The target is a glyoxalase/bleomycin resistance protein/dioxygenase from Bacteroidota.

Target sequence: MKAIDIIMLPVKDRQQAKKFYLKLGFQIVLEAKDPHGEDWIQMGFPGHSTTISLAGFQGLICETEDIEKEIKQLKIDGIEVGKIDDTPWGRFAWLKDLDGNSVCLRQIVEKDFNTVF

Starting nanobody, numbered sequentially rather than by an antibody scheme: QVQLVESGGGLVQPGGSLRLSCAASGFIIRYFDMYWVRQAPGKGPEWLSHMKSFSGTTKYTDSVKGRFTISRDNAKNTLYLQMNSLKPDDTAVYYCVAKFYDLGGLRYWGQGTQVTVSS

Here is the predicted structure of the unmutated complex.
């Protein structure tokens, strides 16, 4: 794993939580609707790559350069990893720590840019 | 609200140069992969150039490599495309595109700016 890209924070009210984190000095990195119509509110400090997302669950989205190689090593170390979910935008696999916290391995893949508009 | 606004297009003679700008609002462009795409009349969209989030690593399609340069000004939240040695085949509407991988690969497109290369 190369980096923690997004820390998912479970919140009861995303707009109220946004106001709280603005007071802490976070800036809005992206605020948009996701494909299901839910608010995506991602916040951070410019100049630093790690961000938070105000969401409905707790988890980490971590970058990997080679998800298959990473999963093979994790399995050798006795860690269970879910199936790779292949999408046109990337490859994703989920695991849980000993306390049930989610970790997502994310490999961003650009397969065929000229045919996917 | 996410918005991308392209400018700098126009009419230019073959061999000429143009610089396109893409002013972004509603998101901080440094955090996301940014693209230039063009669409010529009667054709599908053509990816031209890409800049990775943070590192700023660039990639170009072969037809524009060496002639076009993508750049980013993080302080102005603006993406640029410098176009040199323009050819009639470069005539198209040029779009700035942001891709939000964590929103299901959602793509935001600007309105486009027309570039016409003609004698």
């Amino acid at each position: 794993m190369k980096a923690i890209d997004i820390i998912m924070l479970p919140v009861k009210d995303r707009q109220q939580a946004k106001k709280f984190y603005l007071k802490l000095g976070f800036q809005i990195v992206l605020e948009a609707k996701d494909p299901h119509g839910e608010d995506w509110i991602q916040m951070g400090f410019p100049g630093h790559s790690t961000t938070i997302s105000l969401a409905g669950f707790q988890g980490l989205i971590c970058e990997t350069e080679d998800i298959e190689k990473e999963i093979k090593q994790l399995k050798i170390d006795g860690i269970e990893v879910g199936k790779i979910d292949d999408t046109p935008w990337g490859r994703f696999a989920w695991l849980k720590d000993l306390d049930g916290n989610s970790v997502c391995l994310r490999q961003i893949v650009e397969k065929d840019f000229n045919t996917v508009f | 609200q996410v918005q991308l606004v392209e400018s700098g297009g126009g009419l230019v003679q073959p061999g000429g140069s143009l610089r396109l700008s893409c002013a972004a609002s509603g998101f901080i462009i440094r955090y996301f992969d940014m693209y230039w795409v063009r669409q010529a009349p009667g054709k599908g969209p053509e990816w031209l150039s890409h800049m990775k989030s943070f590192s700023g690593t660039t990639k170009y399609t072969d037809s524009v490599k060496g002639r076009f340069t993508i750049s980013r000004d993080n302080a102005k939240n603006t993406l640029y495309l410098q176009m040199n040695s323009l050819k009639p085949d470069d005539t198209a509407v040029y779009y700035c595109v942001a891709k939000f991988y964590d929103l299901g690969g959602l793509r935001y497109w600007g309105q486009g700016t027309q570039v016409t290369v003609s004698s």

The structures and binding effects described here are computed rather than measured, and they may be mistaken.

## Round 1: Tyr35 and Gly105

With Tyr35→Leu/Gly105→Phe, predicted binding drops sharply. In the starting design, which is the first parent, CDR1's Tyr35 has no stable contact and CDR3's Gly105 only grazes target Trp89. The variant cannot be placed reliably on the target. A bulky ring may not fit where glycine was, but either substitution could be responsible, and neither is kept.

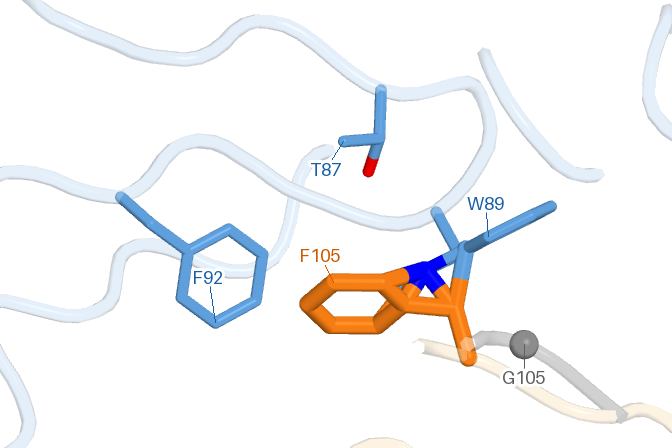
Gly105→Phe, with the old residue in gray, the new side chain in orange, and target Thr87, Trp89 and Phe92 in blue. Throughout, dashed lines are the polar contacts of just the one model drawn; some don't hold up in repeat predictions, and the text doesn't count them.

## Round 2: Phe54

Introduced into the parent, Phe54→Gly produces a loss in modelled binding. This CDR2 ring rests against His48 and Ser49 in a target loop. Glycine has no side chain to offer and makes no lasting contact, so the missing packing is the likely cost. Phe54 stays.

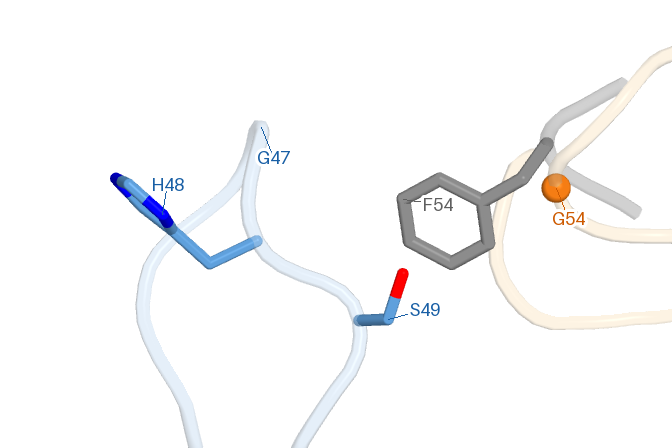
Phe54→Gly beside target Gly47, His48 and Ser49.

## Round 3: Phe32

Under Phe32→Tyr, predicted binding is much worse. Phe32 in CDR1 lies against Val29 and Leu30, a hydrophobic patch on a target strand. Tyrosine adds just a hydroxyl, yet no convincing bound arrangement emerges. The site may have neither room nor a hydrogen-bond partner for that group. The parent stands.

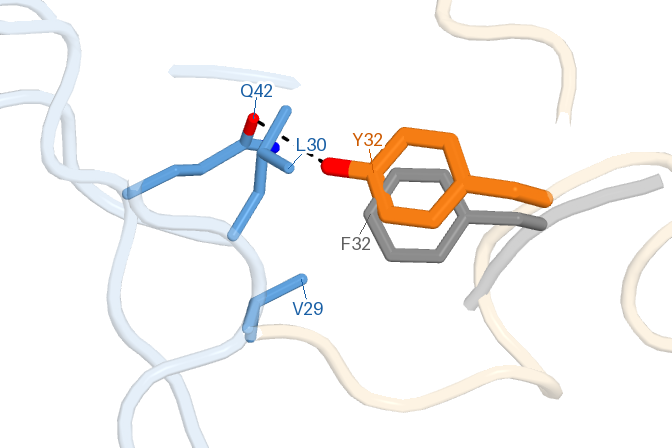
Phe32→Tyr with target Val29, Leu30 and Gln42.

## Round 4: Tyr101

Adding Tyr101→Asp to the binder should make binding weaker. In CDR3, Tyr101 packs against target Trp89 and Ile108, while the short aspartate only brushes these and Arg106. Binder Gly26 gains a backbone hydrogen bond with target Glu31, but that apparently cannot make up for the ring's broad surface. Tyr101 is retained.

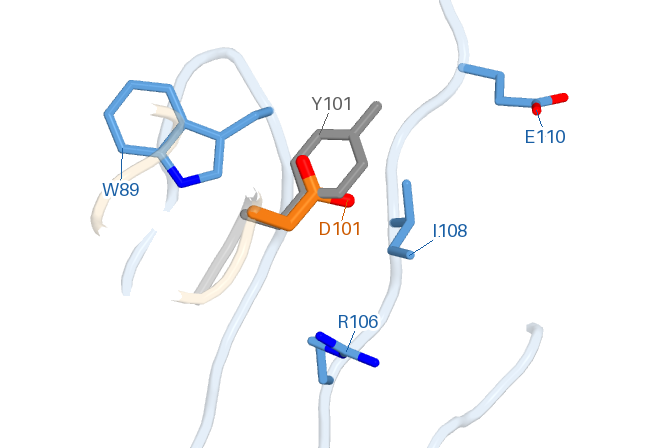
Tyr101→Asp near target Trp89, Arg106, Ile108 and Glu110.

## Round 5: Leu103

Leu103→Asp, when placed in the parent, shifts computed binding far in the unfavorable direction. This CDR3 leucine nestles among target Leu30, Asp34 and Trp40, and the variant has no dependable pose. Aspartate would remove hydrophobic surface and bring a negative charge close to target Asp34, both plausible penalties. Leucine stays.

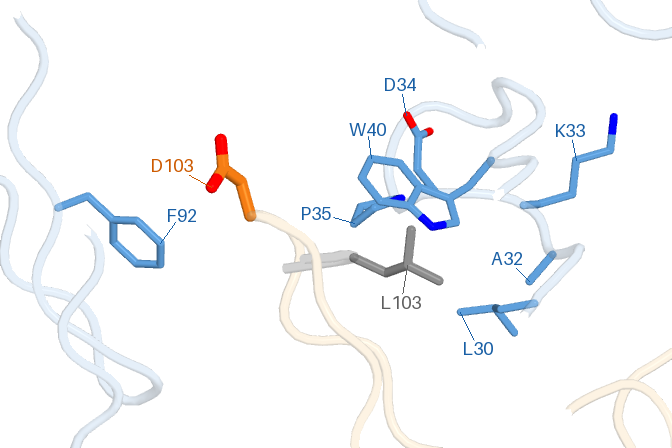
Leu103→Asp laid onto the parent's pose, with target residues including Leu30, Asp34 and Trp40.

## Round 6: Tyr101 again

With Tyr101→Ser, binding falls steeply in the model. Serine gives up the packing on target Trp89 and only skims Phe92, Arg106 and Ile108. Binder Gly26 and Ile28 gain contacts, while binder Arg107 loses its packing on target Phe117. A neutral replacement suffers too, which suggests that the missing ring matters beyond any effect of charge. The parent is unchanged.

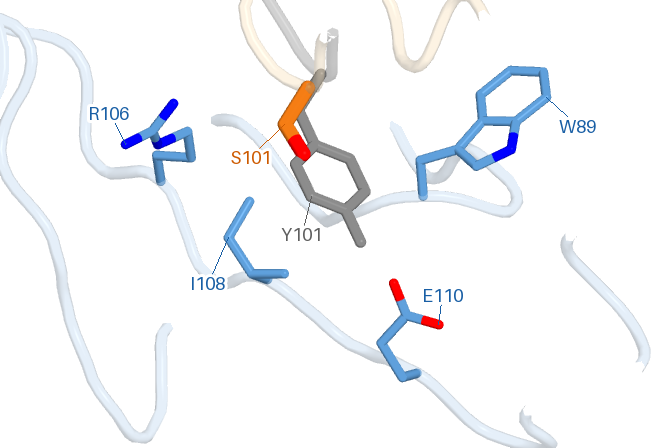
Tyr101→Ser near target Trp89, Arg106, Ile108 and Glu110.

## Round 7: Leu103 again

Introducing Leu103→Arg produces a large predicted loss in binding. Arginine could in principle pair with target Asp34, but the complex can no longer be modelled with confidence. Since both charges fare badly here, leucine's nonpolar fit against target Leu30 and Trp40 is probably what counts, and it is kept.

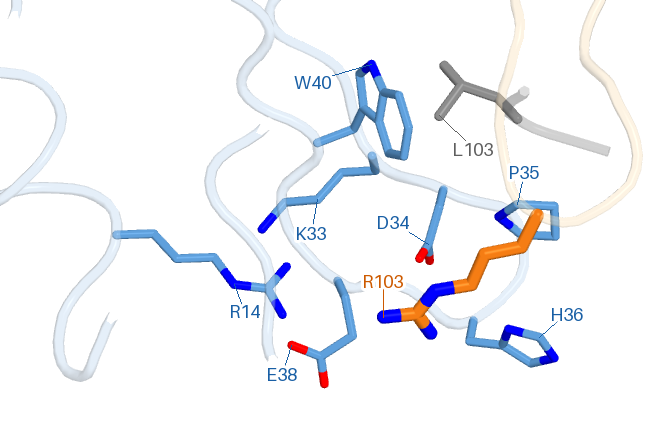
Leu103→Arg laid onto the parent's pose, with target residues including Asp34, Glu38 and Trp40.

## Round 8: Ser53 and Phe54

Under Ser53→Arg/Phe54→His, modelled binding is better. Ser53 in CDR2 has no regular partner, whereas arginine reaches target Glu63 for a salt bridge and packs against Ile108, despite the like charge of target Arg106 nearby. His54 keeps phenylalanine's contact with target Ser49 but loses the one with His48. The salt bridge is an appealing explanation, though the substitutions are not tested separately. Both enter the new parent.

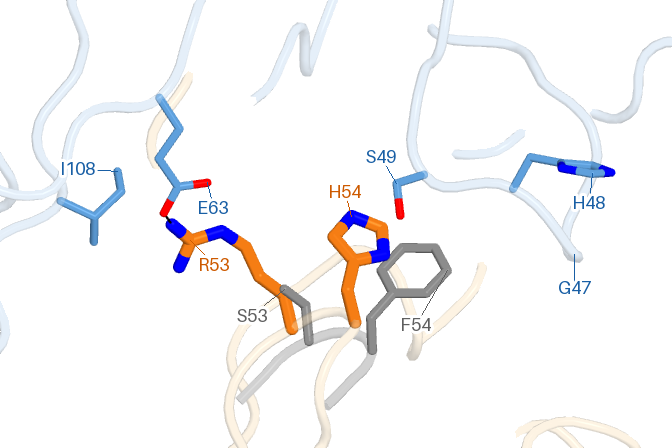
Ser53→Arg/Phe54→His with target His48, Ser49, Glu63 and Ile108.

## Round 9: Asp102

Adding Asp102→Phe is expected to make binding much weaker. CDR3's Asp102 rests on target Trp40 and forms a salt bridge with Arg106. Phenylalanine touches target Ile6, Trp40, Ile61 and Phe92 but cannot pair with a charge. Binder Tyr31 also loses packing on target His48, as does binder Leu103 on target Leu30. Extra hydrophobic contact seems a poor trade for these losses, and Asp102 stays.

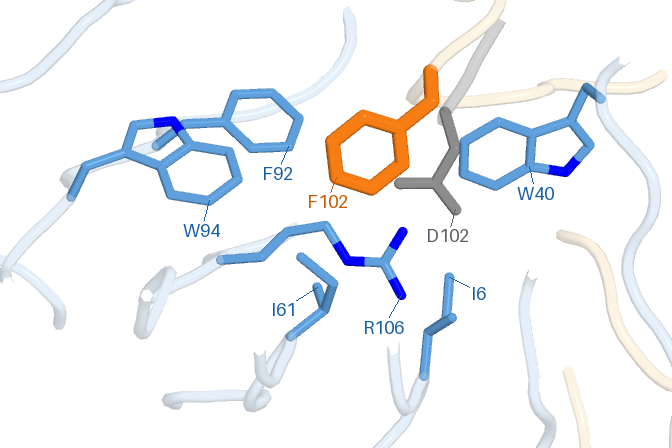
Asp102→Phe among target Ile6, Trp40, Ile61, Phe92 and Arg106.

## Round 10: Phe100

Placed in the parent, Phe100→Leu shifts predicted binding strongly for the worse. The CDR3 ring packs against target Leu30, which leucine hardly reaches. Binder Asp102 gains a hydrogen bond to target Gln42, and binder Leu103 picks up target Ala32, without rescuing the design. Size and shape appear to matter as well as hydrophobicity. Phe100 remains.

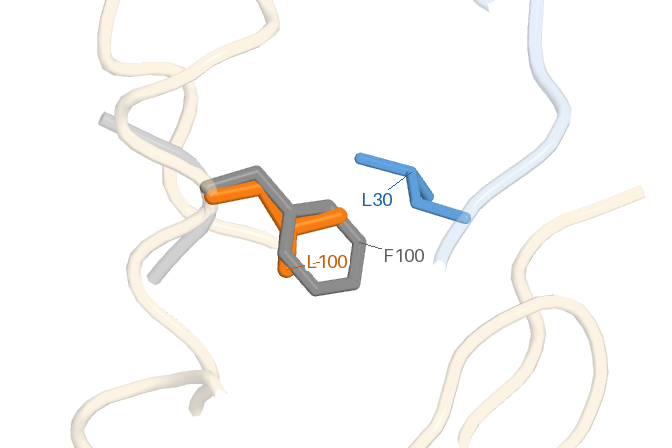
Phe100→Leu next to target Leu30.

## Round 11: Arg30

With Arg30→Glu, binding rises in the model. In the parent, this CDR1 arginine hydrogen-bonds to the backbone of target Pro46, while glutamate bonds to the backbone of neighboring Gly47. A shorter side chain that accepts hydrogen bonds may suit this loop better than a long donor, although the exchange alone does not clearly explain the gain. Glu30 is carried forward.

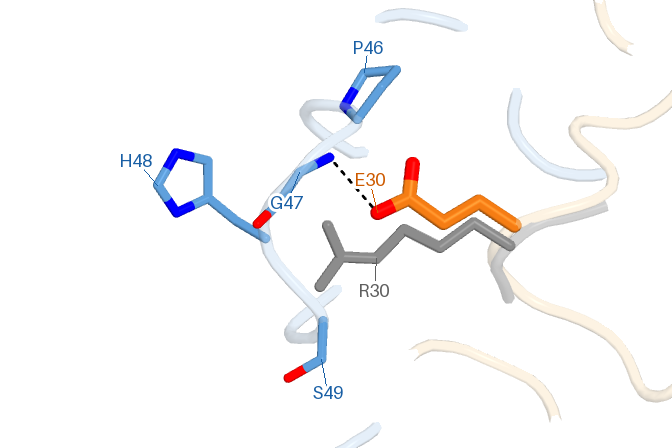
Arg30→Glu beside target Pro46, Gly47, His48 and Ser49.

## Round 12: Lys99

Introduced into the parent, Lys99→Asp produces a gain in computed binding. Lys99 in CDR3 only grazes target Trp89, and aspartate has no consistent contact at all. The new interactions lie elsewhere: binder Tyr35 hydrogen-bonds to the backbone of target Lys111, and both Tyr35 and framework Trp47 pack against that lysine. The benefit may be indirect, through loop shape or a more welcoming charge for target Lys111. Asp99 joins the parent.

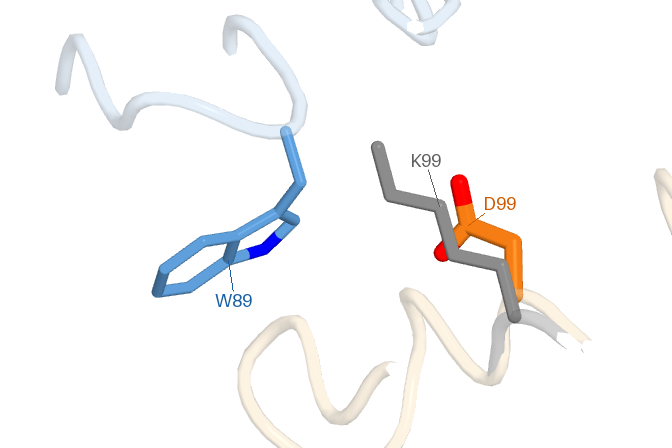
Lys99→Asp with target Trp89.

## Round 13: Phe27 and Tyr31

Under Phe27→Asp/Tyr31→Arg, predicted binding is far worse. In the parent's CDR1, Phe27 covers target Leu30. Tyr31 fits among target Val29, Pro46, His48, Ser49 and Thr51, hydrogen-bonding to the backbones of Phe45 and His48. With charges replacing both rings, no reliable pose remains, and the individual costs cannot be separated. Both rings stay.

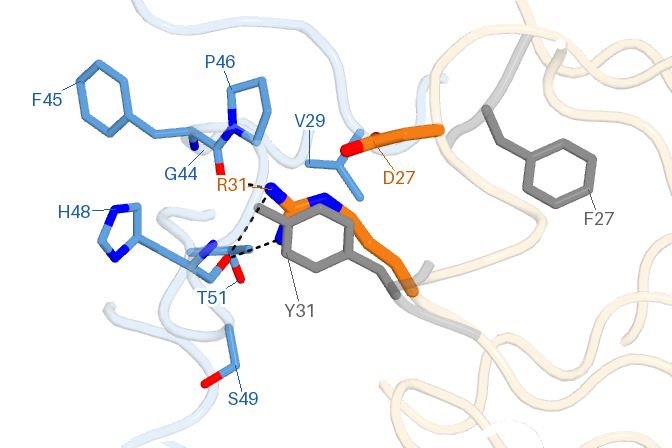
Phe27→Asp/Tyr31→Arg with target residues including Val29, Phe45, His48 and Thr51.

## Round 14: Phe32 and Gly104

Adding Phe32→Leu/Gly104→Glu is predicted to weaken binding greatly. Binder Phe32 sits on target Val29 and Leu30, while CDR3's Gly104 lightly touches target Pro35 and Trp89. The variant's placement is too uncertain to read contacts from. Leucine may underfill the patch, glutamate may crowd the loop, or both. The pair is discarded.

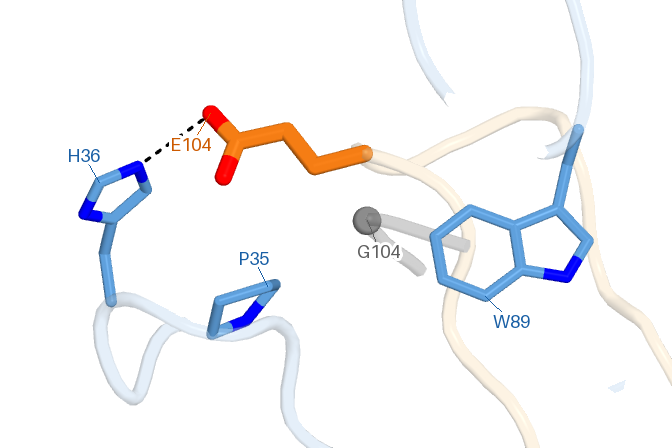
Gly104→Glu near target Pro35, His36 and Trp89.

## Round 15: Tyr101 and Asp102

Tyr101→Leu/Asp102→Glu, placed in the parent, gives modelled binding a large unfavorable shift. Leu101 still packs on target Trp89 and Ile108, but loses the backbone hydrogen bond to Trp89 and the contact with Arg106. Glu102 stays on target Trp40 without the salt bridge to Arg106, so keeping a charge does not guarantee keeping its partner. Binder Tyr35 also lets go of target Lys111. Either substitution could be at fault, and neither is kept.

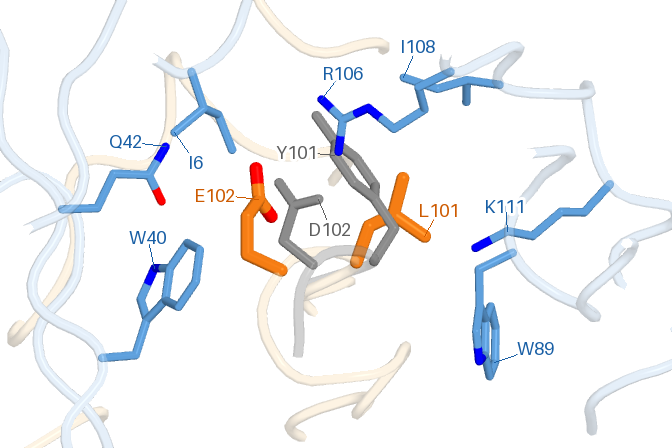
Tyr101→Leu/Asp102→Glu among target Trp40, Trp89, Arg106 and Ile108.

## Round 16: Glu30

With Glu30→Gly, predicted binding drops. Glycine loses the hydrogen bond to the backbone of target Gly47 and makes no steady contact in its place. This suggests that glutamate contributes something of its own, beyond removing the original arginine. Glu30 stays.

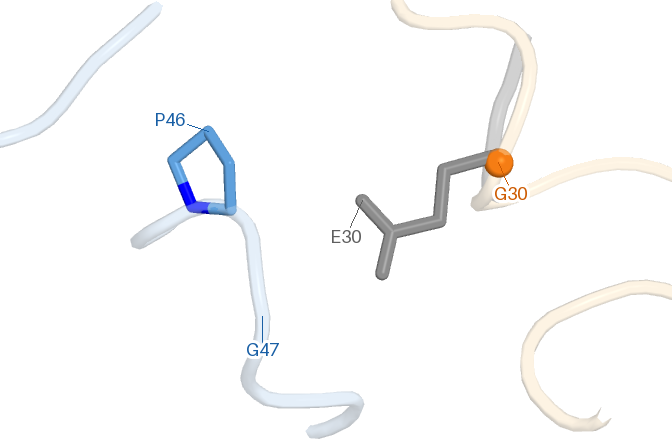
Glu30→Gly beside target Pro46 and Gly47.

## Round 17: His54 and Tyr101

Introducing His54→Tyr/Tyr101→Lys produces a heavy loss in computed binding. Tyr54 keeps the packing on target Ser49 and adds a hydrogen bond to its backbone. Lys101 lies against target Trp89 and Ile108, but the hydrogen bond to Trp89 and the packing on Arg106 disappear. Binder Tyr35 and Trp47 also lose interactions with target Lys111. Earlier rounds cast suspicion on position 101, though this pair cannot settle the matter. The parent stands.

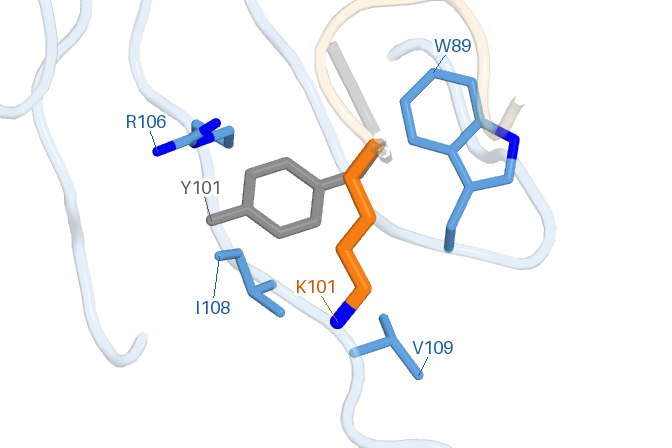
Tyr101→Lys with target Trp89, Arg106, Ile108 and Val109.

## Round 18: Tyr101 alone

Under Tyr101→Glu, modelled binding is much worse. Glutamate still touches target Trp89, and both it and binder Asp99 form salt bridges with target Lys111. However, the hydrogen bond to target Trp89 and the packing on Arg106 and Ile108 are gone, and binder Tyr35 and Trp47 again lose interactions with the lysine. The new charge pairs seem unable to replace what the ring provides. Tyr101 is kept.

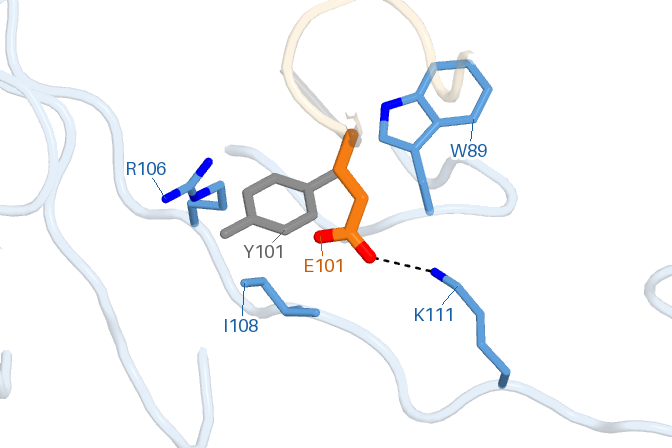
Tyr101→Glu with target Trp89, Arg106, Ile108 and Lys111.

## What this target wants

The best design comes from round 12. It carries Arg30→Glu/Ser53→Arg/Phe54→His/Lys99→Asp and is predicted to bind far better than the starting nanobody, with a confidently modelled interface.

Final sequence: QVQLVESGGGLVQPGGSLRLSCAASGFIIEYFDMYWVRQAPGKGPEWLSHMKRHSGTTKYTDSVKGRFTISRDNAKNTLYLQMNSLKPDDTAVYYCVADFYDLGGLRYWGQGTQVTVSS

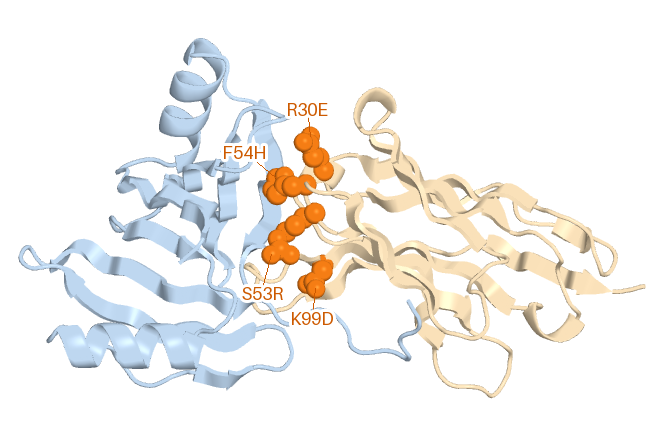
The final complex, with the target in pale blue, the binder in pale orange and the substituted side chains as orange spheres.

The predictions favor a hydrophobic cover over target Val29 and Leu30, supplied by binder Phe27, Ile28, Tyr31, Phe32, Phe100 and Leu103. Ile28 and Tyr31 also hydrogen-bond to the target's backbone. The fit looks exacting, since even tyrosine at 32 or leucine at 100 is very costly. In CDR3, the models prefer tyrosine at 101 against target Trp89, Arg106 and Ile108, and aspartate at 102 to pair with that arginine.

Around this core, the predictions favor polar side chains on the binder: glutamate at 30 for the backbone of target Gly47, and arginine at 53 for target Glu63, accompanied by histidine at 54. Aspartate is preferred to lysine at 99, perhaps because it helps binder Tyr35 and Trp47 engage target Lys111.

The changes to avoid, by the same predictions, are a charge at binder position 103, a small or acidic side chain at 101, glycine at 30 or 54, and trading the salt bridge at 102 for hydrophobic bulk.